The target is an ESAT-6-like protein from Paenibacillus.

Target sequence: MDMSTVSEIKNKASRVSEVKSDINSEASSCYGQVNDSSSWWQGDAAKAFRTGYKELHTDIKSLISKMTSLSSNLSSLSSKVQRADDEKRLAAEAAARAEAQKKASKIMQY

Starting minibinder: DDEEEKEEKLRELAEKAAAAFAKLGINISASQILKLVEKVMKKEGKSLDEALDVLQEVLDDVYAKAKQ

The predicted pose of the binder on its target:
Amino acid sequence: MDMSTVSEIKNKASRVSEVKSDINSEASSCYGQVNDSSSWWQGDAAKAFRTGYKELHTDIKSLISKMTSLSSNLSSLSSKVQRADDEKRLAAEAAARAEAQKKASKIMQY
Amino acid sequence: DDEEEKEEKLRELAEKAAAAFAKLGINISASQILKLVEKVMKKEGKSLDEALDVLQEVLDDVYAKAKQ
């Protein structure tokens, strides 16, 4: 398994988390400003706009949740790949040690 | 087509509304306004004509506030 592949998966998980944080920060700010508009903006059009924006904000929160799950899944995947690579390397090292020990034991019998 | 002309008018109004909101410090894009309109039309069963009227009223209200 290519170690550059594990690093790329980790980088993608980190990038997703960064983009998620940016989206969350901007969405929270805009939602607050839309809610605060009730101090100067009243009427049926204003209520329709704020109600519609609340629904849009709910969709943005759902996207943020999916991005969080994606980042977590990518991090878990990179760990599984790393463990599989480590297990293969350790097994190969153990086999090499066993072969060298076998040769050494044979020499010492004479 | 009459529907195409109304959809183009809707995009123009959304762009103007986004600019008007920006003058008030509310950073909402024309793309987000269009998605909001789509959701309201679907949920409330509004026609494209009704959506144009509401968005025009939103623009007028916000623009009047920006002049104060």

All the structures and binding outcomes here are computed predictions, not experimental measurements.

## Round 1: Q32I

Q32, on the binder's second helix, rests against the target's L56. With Q32I, the predicted affinity falls sharply, so the starting design remains the reference, the best so far and the base for the next mutation. The model cannot place this variant with confidence, which leaves no contacts to explain the drop.

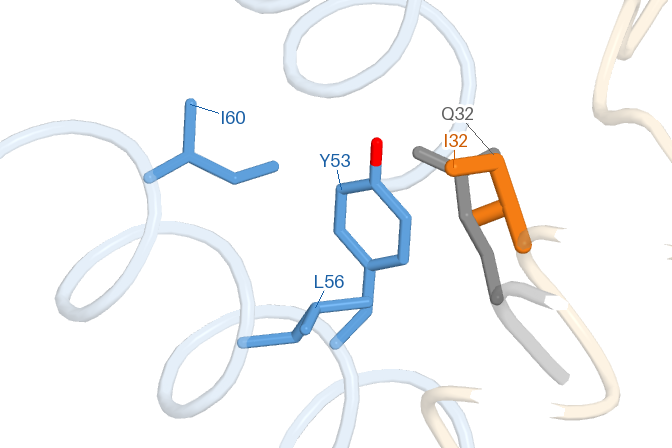
Q32I near target Y53, L56 and I60, with the old side chain in gray, the new one in orange and target residues in blue. In every panel, a dashed line is a polar contact in that particular model; the text follows the consensus of the predictions, so the two can differ.

## Round 2: L36K

One turn along the helix, the binder's L36 nestles against target F49, G52 and Y53. Per the model, binding after L36K moves far below the reference, and the leucine stays. No reliable complex emerges, plausibly because burying a charge against this largely aromatic patch strips away water with little in return.

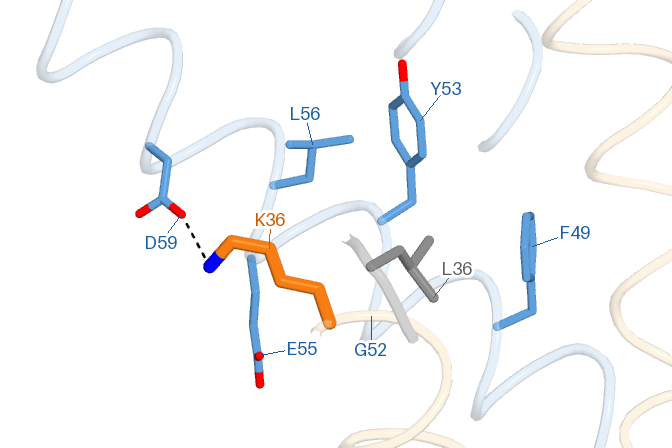
L36K with target F49, G52, Y53 and their neighbors.

## Round 3: Q32W

The binder's Q32, beside target L56, now becomes a bulky tryptophan. When Q32W is introduced, the modelled complex is weaker, and the mutation is dropped.

The ring reaches target E26, A27, Y53 and I60. The binder's loop gains contacts with target Q33 and C30, while its K35 loses target L56. Those gains may come at the cost of a less favorable seat for the helix.

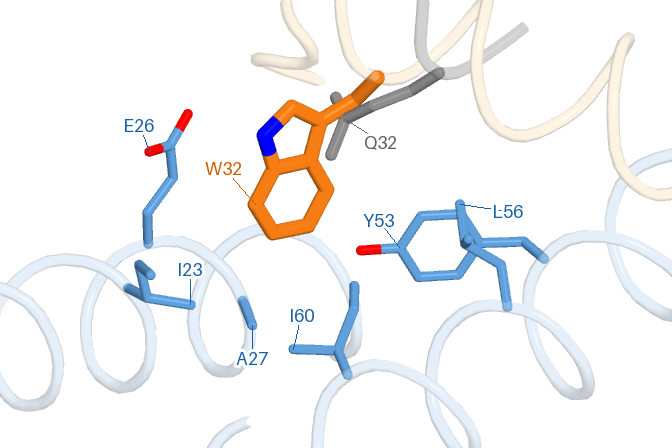
Q32W among target I23, E26, A27, Y53, L56 and I60.

## Round 4: I26R

I26 sits in the loop between the binder's first two helices, just grazing target Q33, V34 and W40. With I26R, the expected affinity falls steeply, and the reference stands. The variant has no dependable bound structure. Even a lightly engaged isoleucine may shape the loop or fill a nonpolar space that suits a long, charged arginine poorly.

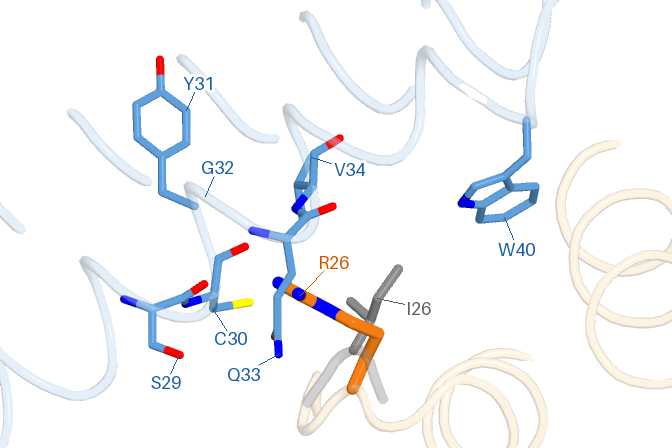
I26R laid onto the reference pose, with target residues including Q33, V34 and W40.

## Round 5: A20I

A20, on the binder's first helix, makes no lasting contact with the target. Per the model, binding after A20I drops far below the reference, so alanine is kept. The variant's placement is uncertain, and interface contacts offer no explanation. One possibility is that the larger, branched side chain disturbs the binder's own fold.

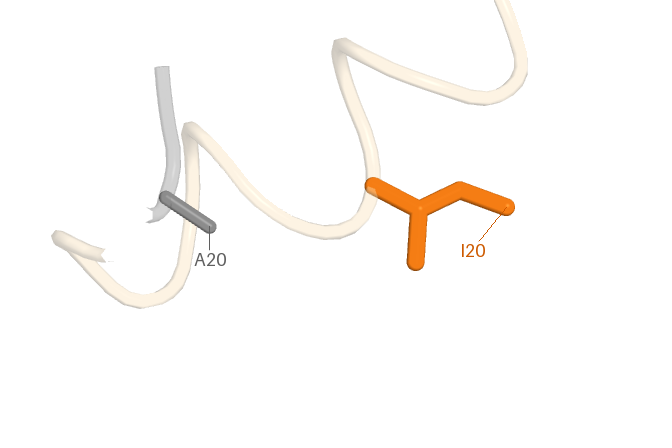
A20I laid onto the reference pose, with no target residue close enough to draw.

## Round 6: V62I

On the binder's third helix, V62 leans on target W41, and isoleucine would lengthen it by a single carbon. When V62I is introduced, the predicted complex is much weaker, and the mutation is discarded. The model finds no convincing arrangement of the pair, perhaps because there is little spare room around this valine.

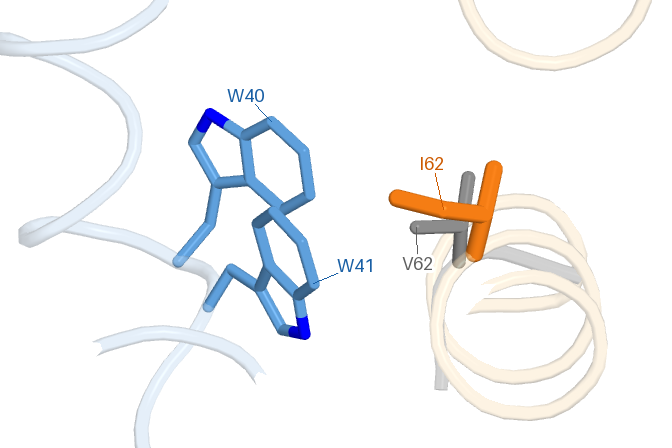
V62I beside target W40 and W41.

## Round 7: V58I

The same substitution comes a turn earlier, where the binder's V58 touches target W41, A45 and F49. With V58I, the computed affinity stays about where it was, and the reference keeps its valine.

Isoleucine meets the same partners. Elsewhere, binder I28 picks up target F49, and binder K43 no longer lies snugly against target E55. The extra carbon seems to fit without adding anything useful.

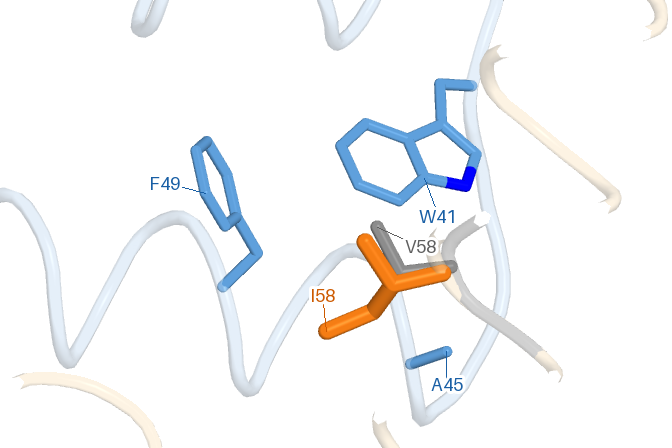
V58I with target W41, A45 and F49.

## Round 8: V54F

V54, also on the binder's third helix, has no consistent partner on the target. Per the model, binding after V54F moves upward, and this variant becomes the reference.

The phenylalanine reaches target A45, A48 and F49. It likely fills a gap that valine is too short to span, covering small alanines and meeting another aromatic ring. Binder I26 also settles against target Q33, while binder K43 and V62 lose their packing with target E55 and W41, respectively.

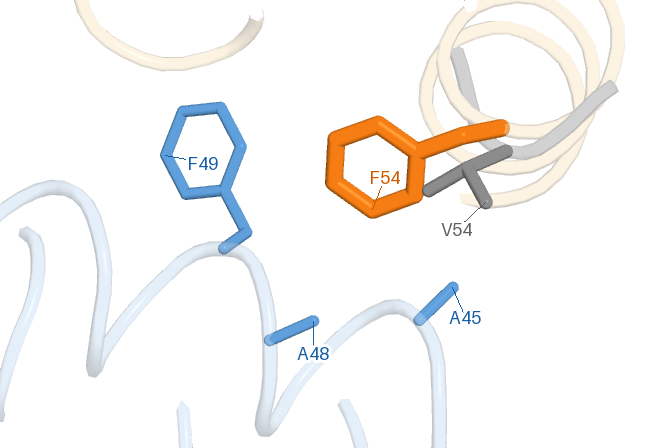
V54F with target A45, A48 and F49.

## Round 9: V58Y

With F54 in place, the binder's V58 lies against target W41 and F49. When V58Y is introduced, the modelled complex is far weaker, so valine stays. No trustworthy binding geometry is found. Since isoleucine is tolerated here in the starting design, the likely trouble is size: a tyrosine ring may crowd a spot that valine already fills.

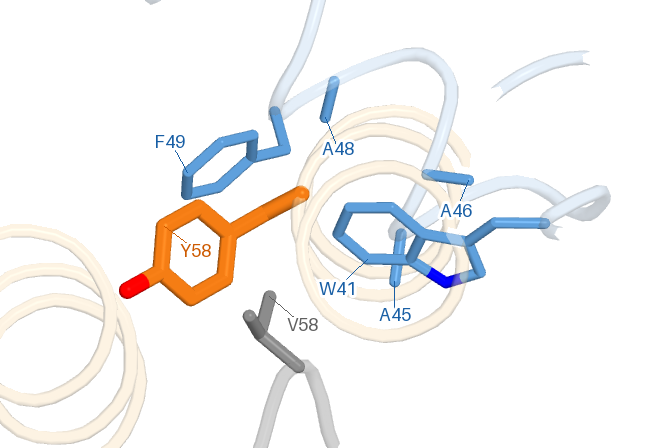
V58Y laid onto the reference pose, with target W41, A45, A46, A48 and F49.

## Round 10: Q32I

Q32I returns, this time in the binder carrying F54, where Q32 still contacts target L56. With this mutation, the predicted affinity is about unchanged, and the reference holds.

The isoleucine only brushes target Y53 and L56. Binder I28 gains target C30, and binder G25 loses its backbone hydrogen bond to target Q33. The contacts don't explain the contrast with round 1, but it suggests that a mutation's cost can depend on the rest of the binder.

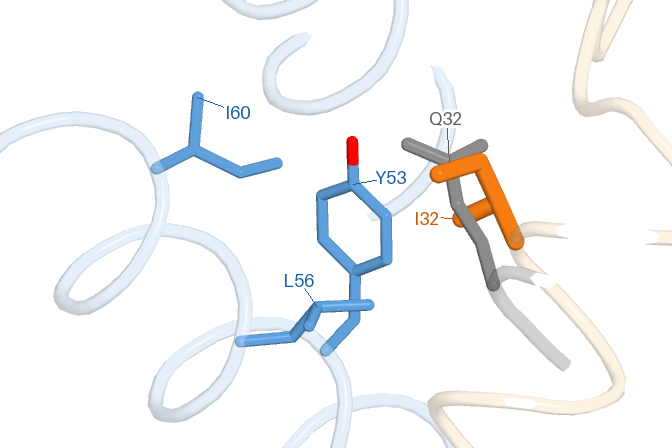
Q32I alongside target Y53, L56 and I60.

## Round 11: D61L

D61, on the binder's third helix, both touches target W41 and forms a hydrogen bond with it. Per the model, binding after D61L moves sharply downward from the reference, and the mutation is set aside. The variant cannot be positioned reliably. Leucine could cover a tryptophan ring but cannot accept a hydrogen bond, so losing that polar link is a likely cause.

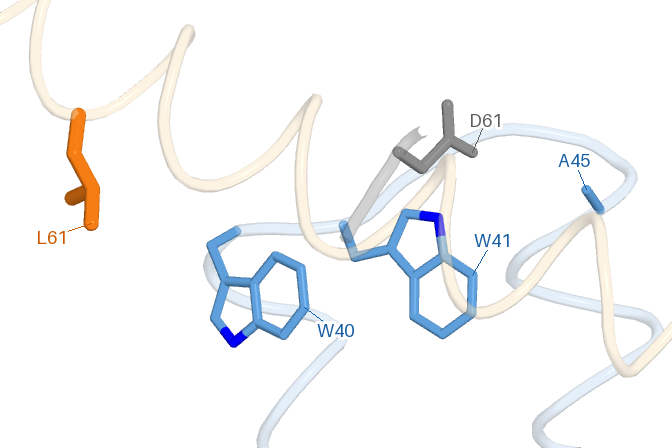
D61L laid onto the reference pose, near target W40, W41 and A45.

## Round 12: E57R

The binder's E57 sits on the third helix against target A45, and arginine reverses its charge. When E57R is introduced, the computed complex is about as tight as before, and the reference is unchanged. Arginine touches A45 too, suggesting that this contact relies on the side chain's carbon stem more than its charged tip.

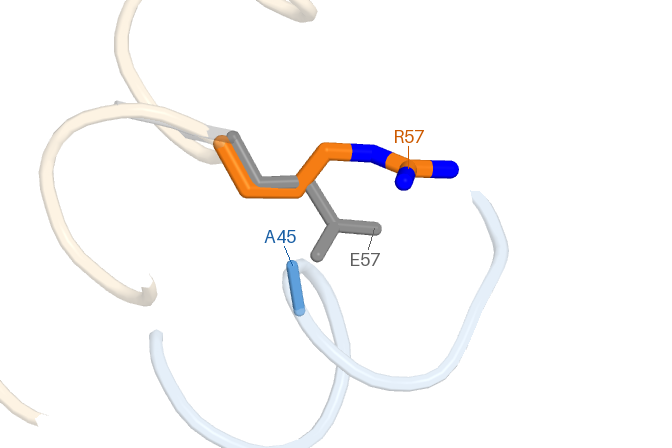
E57R next to target A45.

## Round 13: K65E

Near the end of that helix, the binder's K65 lies along target W40. With the charge reversal K65E, the expected affinity holds roughly level, and lysine is retained. Glutamate keeps the W40 contact. A positive charge can interact favorably with an aromatic ring, but that seems to contribute little here.

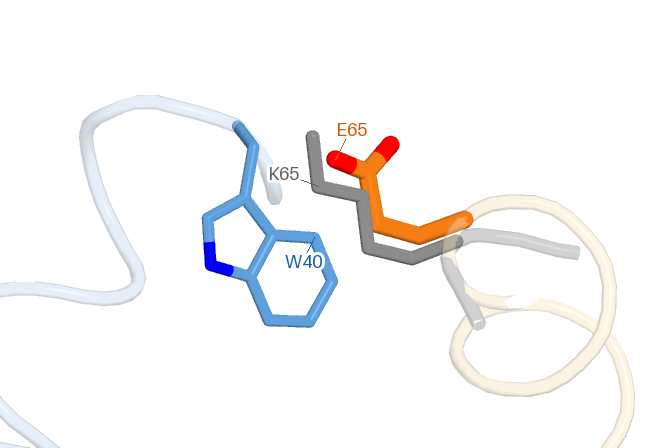
K65E next to target W40.

## Round 14: D61E

The binder's D61, hydrogen bonded to target W41, is lengthened by a carbon while keeping its acidic group. Per the model, binding after D61E moves neither up nor down to any real extent, so the reference keeps aspartate.

Glutamate preserves both the hydrogen bond and the packing, and binder V62 regains its contact with W41. Set beside D61L, this suggests that the polar group matters more than its exact reach.

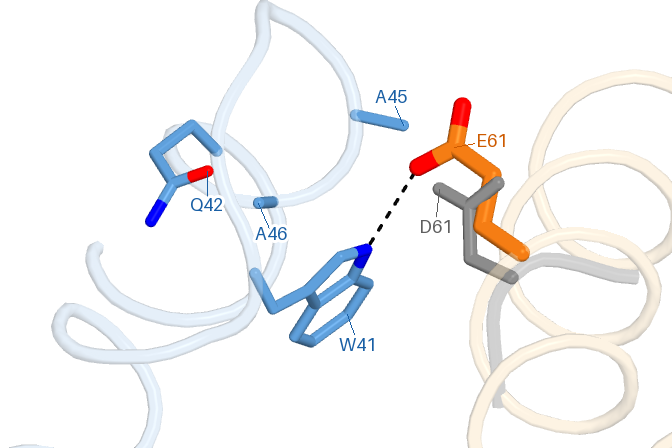
D61E with target W41, Q42, A45 and A46.

## Round 15: L36T

Back on the second helix, the binder's L36 meets target F49, G52 and Y53. Threonine is smaller and carries a hydroxyl group. When L36T is introduced, the predicted complex is tighter, and the mutation joins V54F in the reference.

Threonine keeps the same partners while its surroundings adjust. Binder I28, I33 and K39 gain contacts with target C30, F49 and G52, respectively. Binder Q32 and K39 ease away from target L56, and binder G25 gives up its backbone hydrogen bond to target Q33.

Glycine has no side chain, so a shorter residue opposite G52 may let the helices sit closer. Unlike the lysine of round 2, threonine brings no charge to bury.

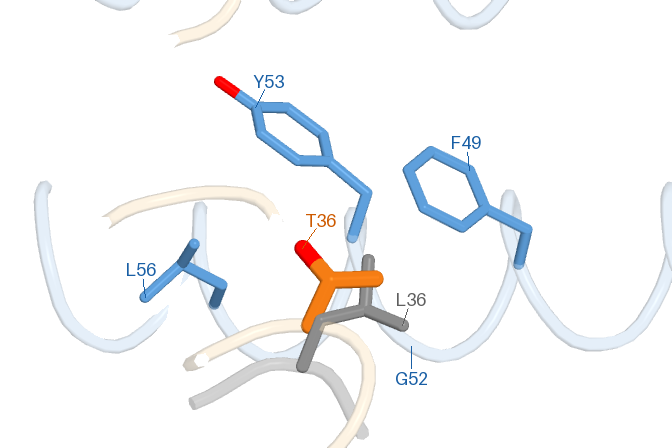
L36T with target F49, G52, Y53 and L56.

## Round 16: N27Q

In the binder's loop, N27 makes a backbone hydrogen bond to target Q33. With N27Q, the modelled affinity stays essentially where it was, and the mutation is not carried forward. Glutamine makes the same bond, probably because a link through the backbone depends little on a modest change in the side chain.

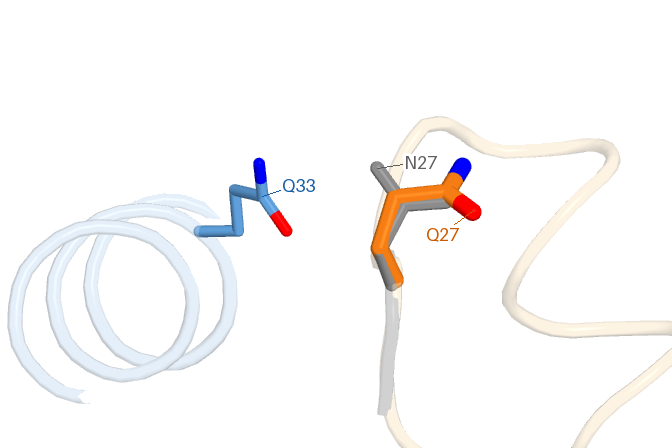
N27Q beside target Q33.

## Round 17: Q32E

The binder's Q32 now only skims target C30, Y53 and L56. Per the model, binding after Q32E stays about level with the reference, which keeps its glutamine. Glutamate makes firmer contact with L56, to no evident benefit. The two side chains have similar shapes, and the added charge may remain exposed to water.

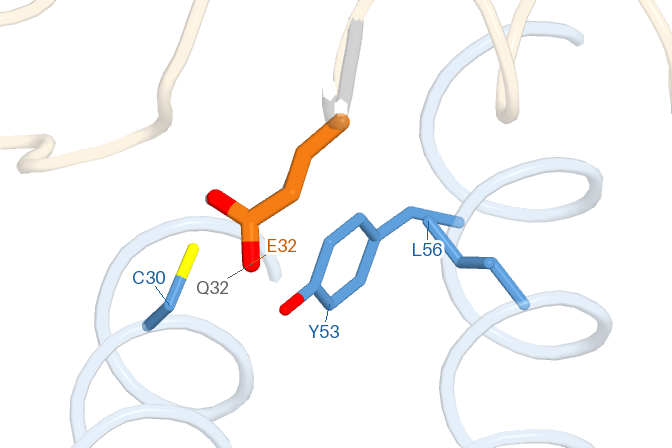
Q32E near target C30, Y53 and L56.

## What this target wants

The best design overall carries V54F and L36T, and is predicted to bind far better than the starting minibinder, with a confidently modelled interface.

Final sequence: DDEEEKEEKLRELAEKAAAAFAKLGINISASQILKTVEKVMKKEGKSLDEALDFLQEVLDDVYAKAKQ

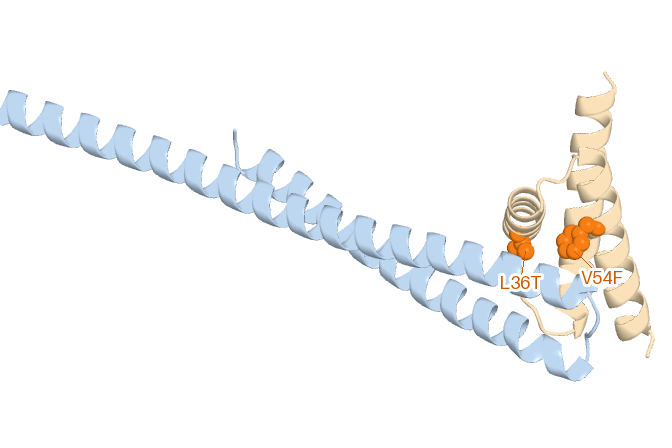
The whole final complex, with the target in pale blue, the binder in pale orange and the side chains changed by L36T and V54F as orange spheres.

The predictions favor a binder that covers the target's aromatic residues, W40, W41, F49 and Y53, with well-fitted, mostly nonpolar side chains. Target F49 is the hub, surrounded by binder F21, I28, I33, T36, F54 and V58, while binder L24 covers target W40. The preferred size varies by position: an aromatic ring at binder position 54, a compact, uncharged residue at 36, and a modest aliphatic one at 58.

Polar contacts surround this core. An acidic side chain at binder position 61, able to hydrogen bond with target W41, is favored over leucine. The binder's loop backbone bonds to target Q33, and binder K39 and K43 form salt bridges with target D59 and E55, though no round mutates those lysines. Binder positions 57 and 65 each tolerate a charge reversal, and 27 and 32 accept close chemical relatives.

The predictions argue against long, positively charged residues at binder positions 26 and 36, tyrosine at 58 and tryptophan at 32, where isoleucine is at best neutral. In the starting design, they also disfavor enlarging A20 or V62 to isoleucine. The one place where added bulk improves predicted binding is position 54, where it appears to bridge a gap to the target.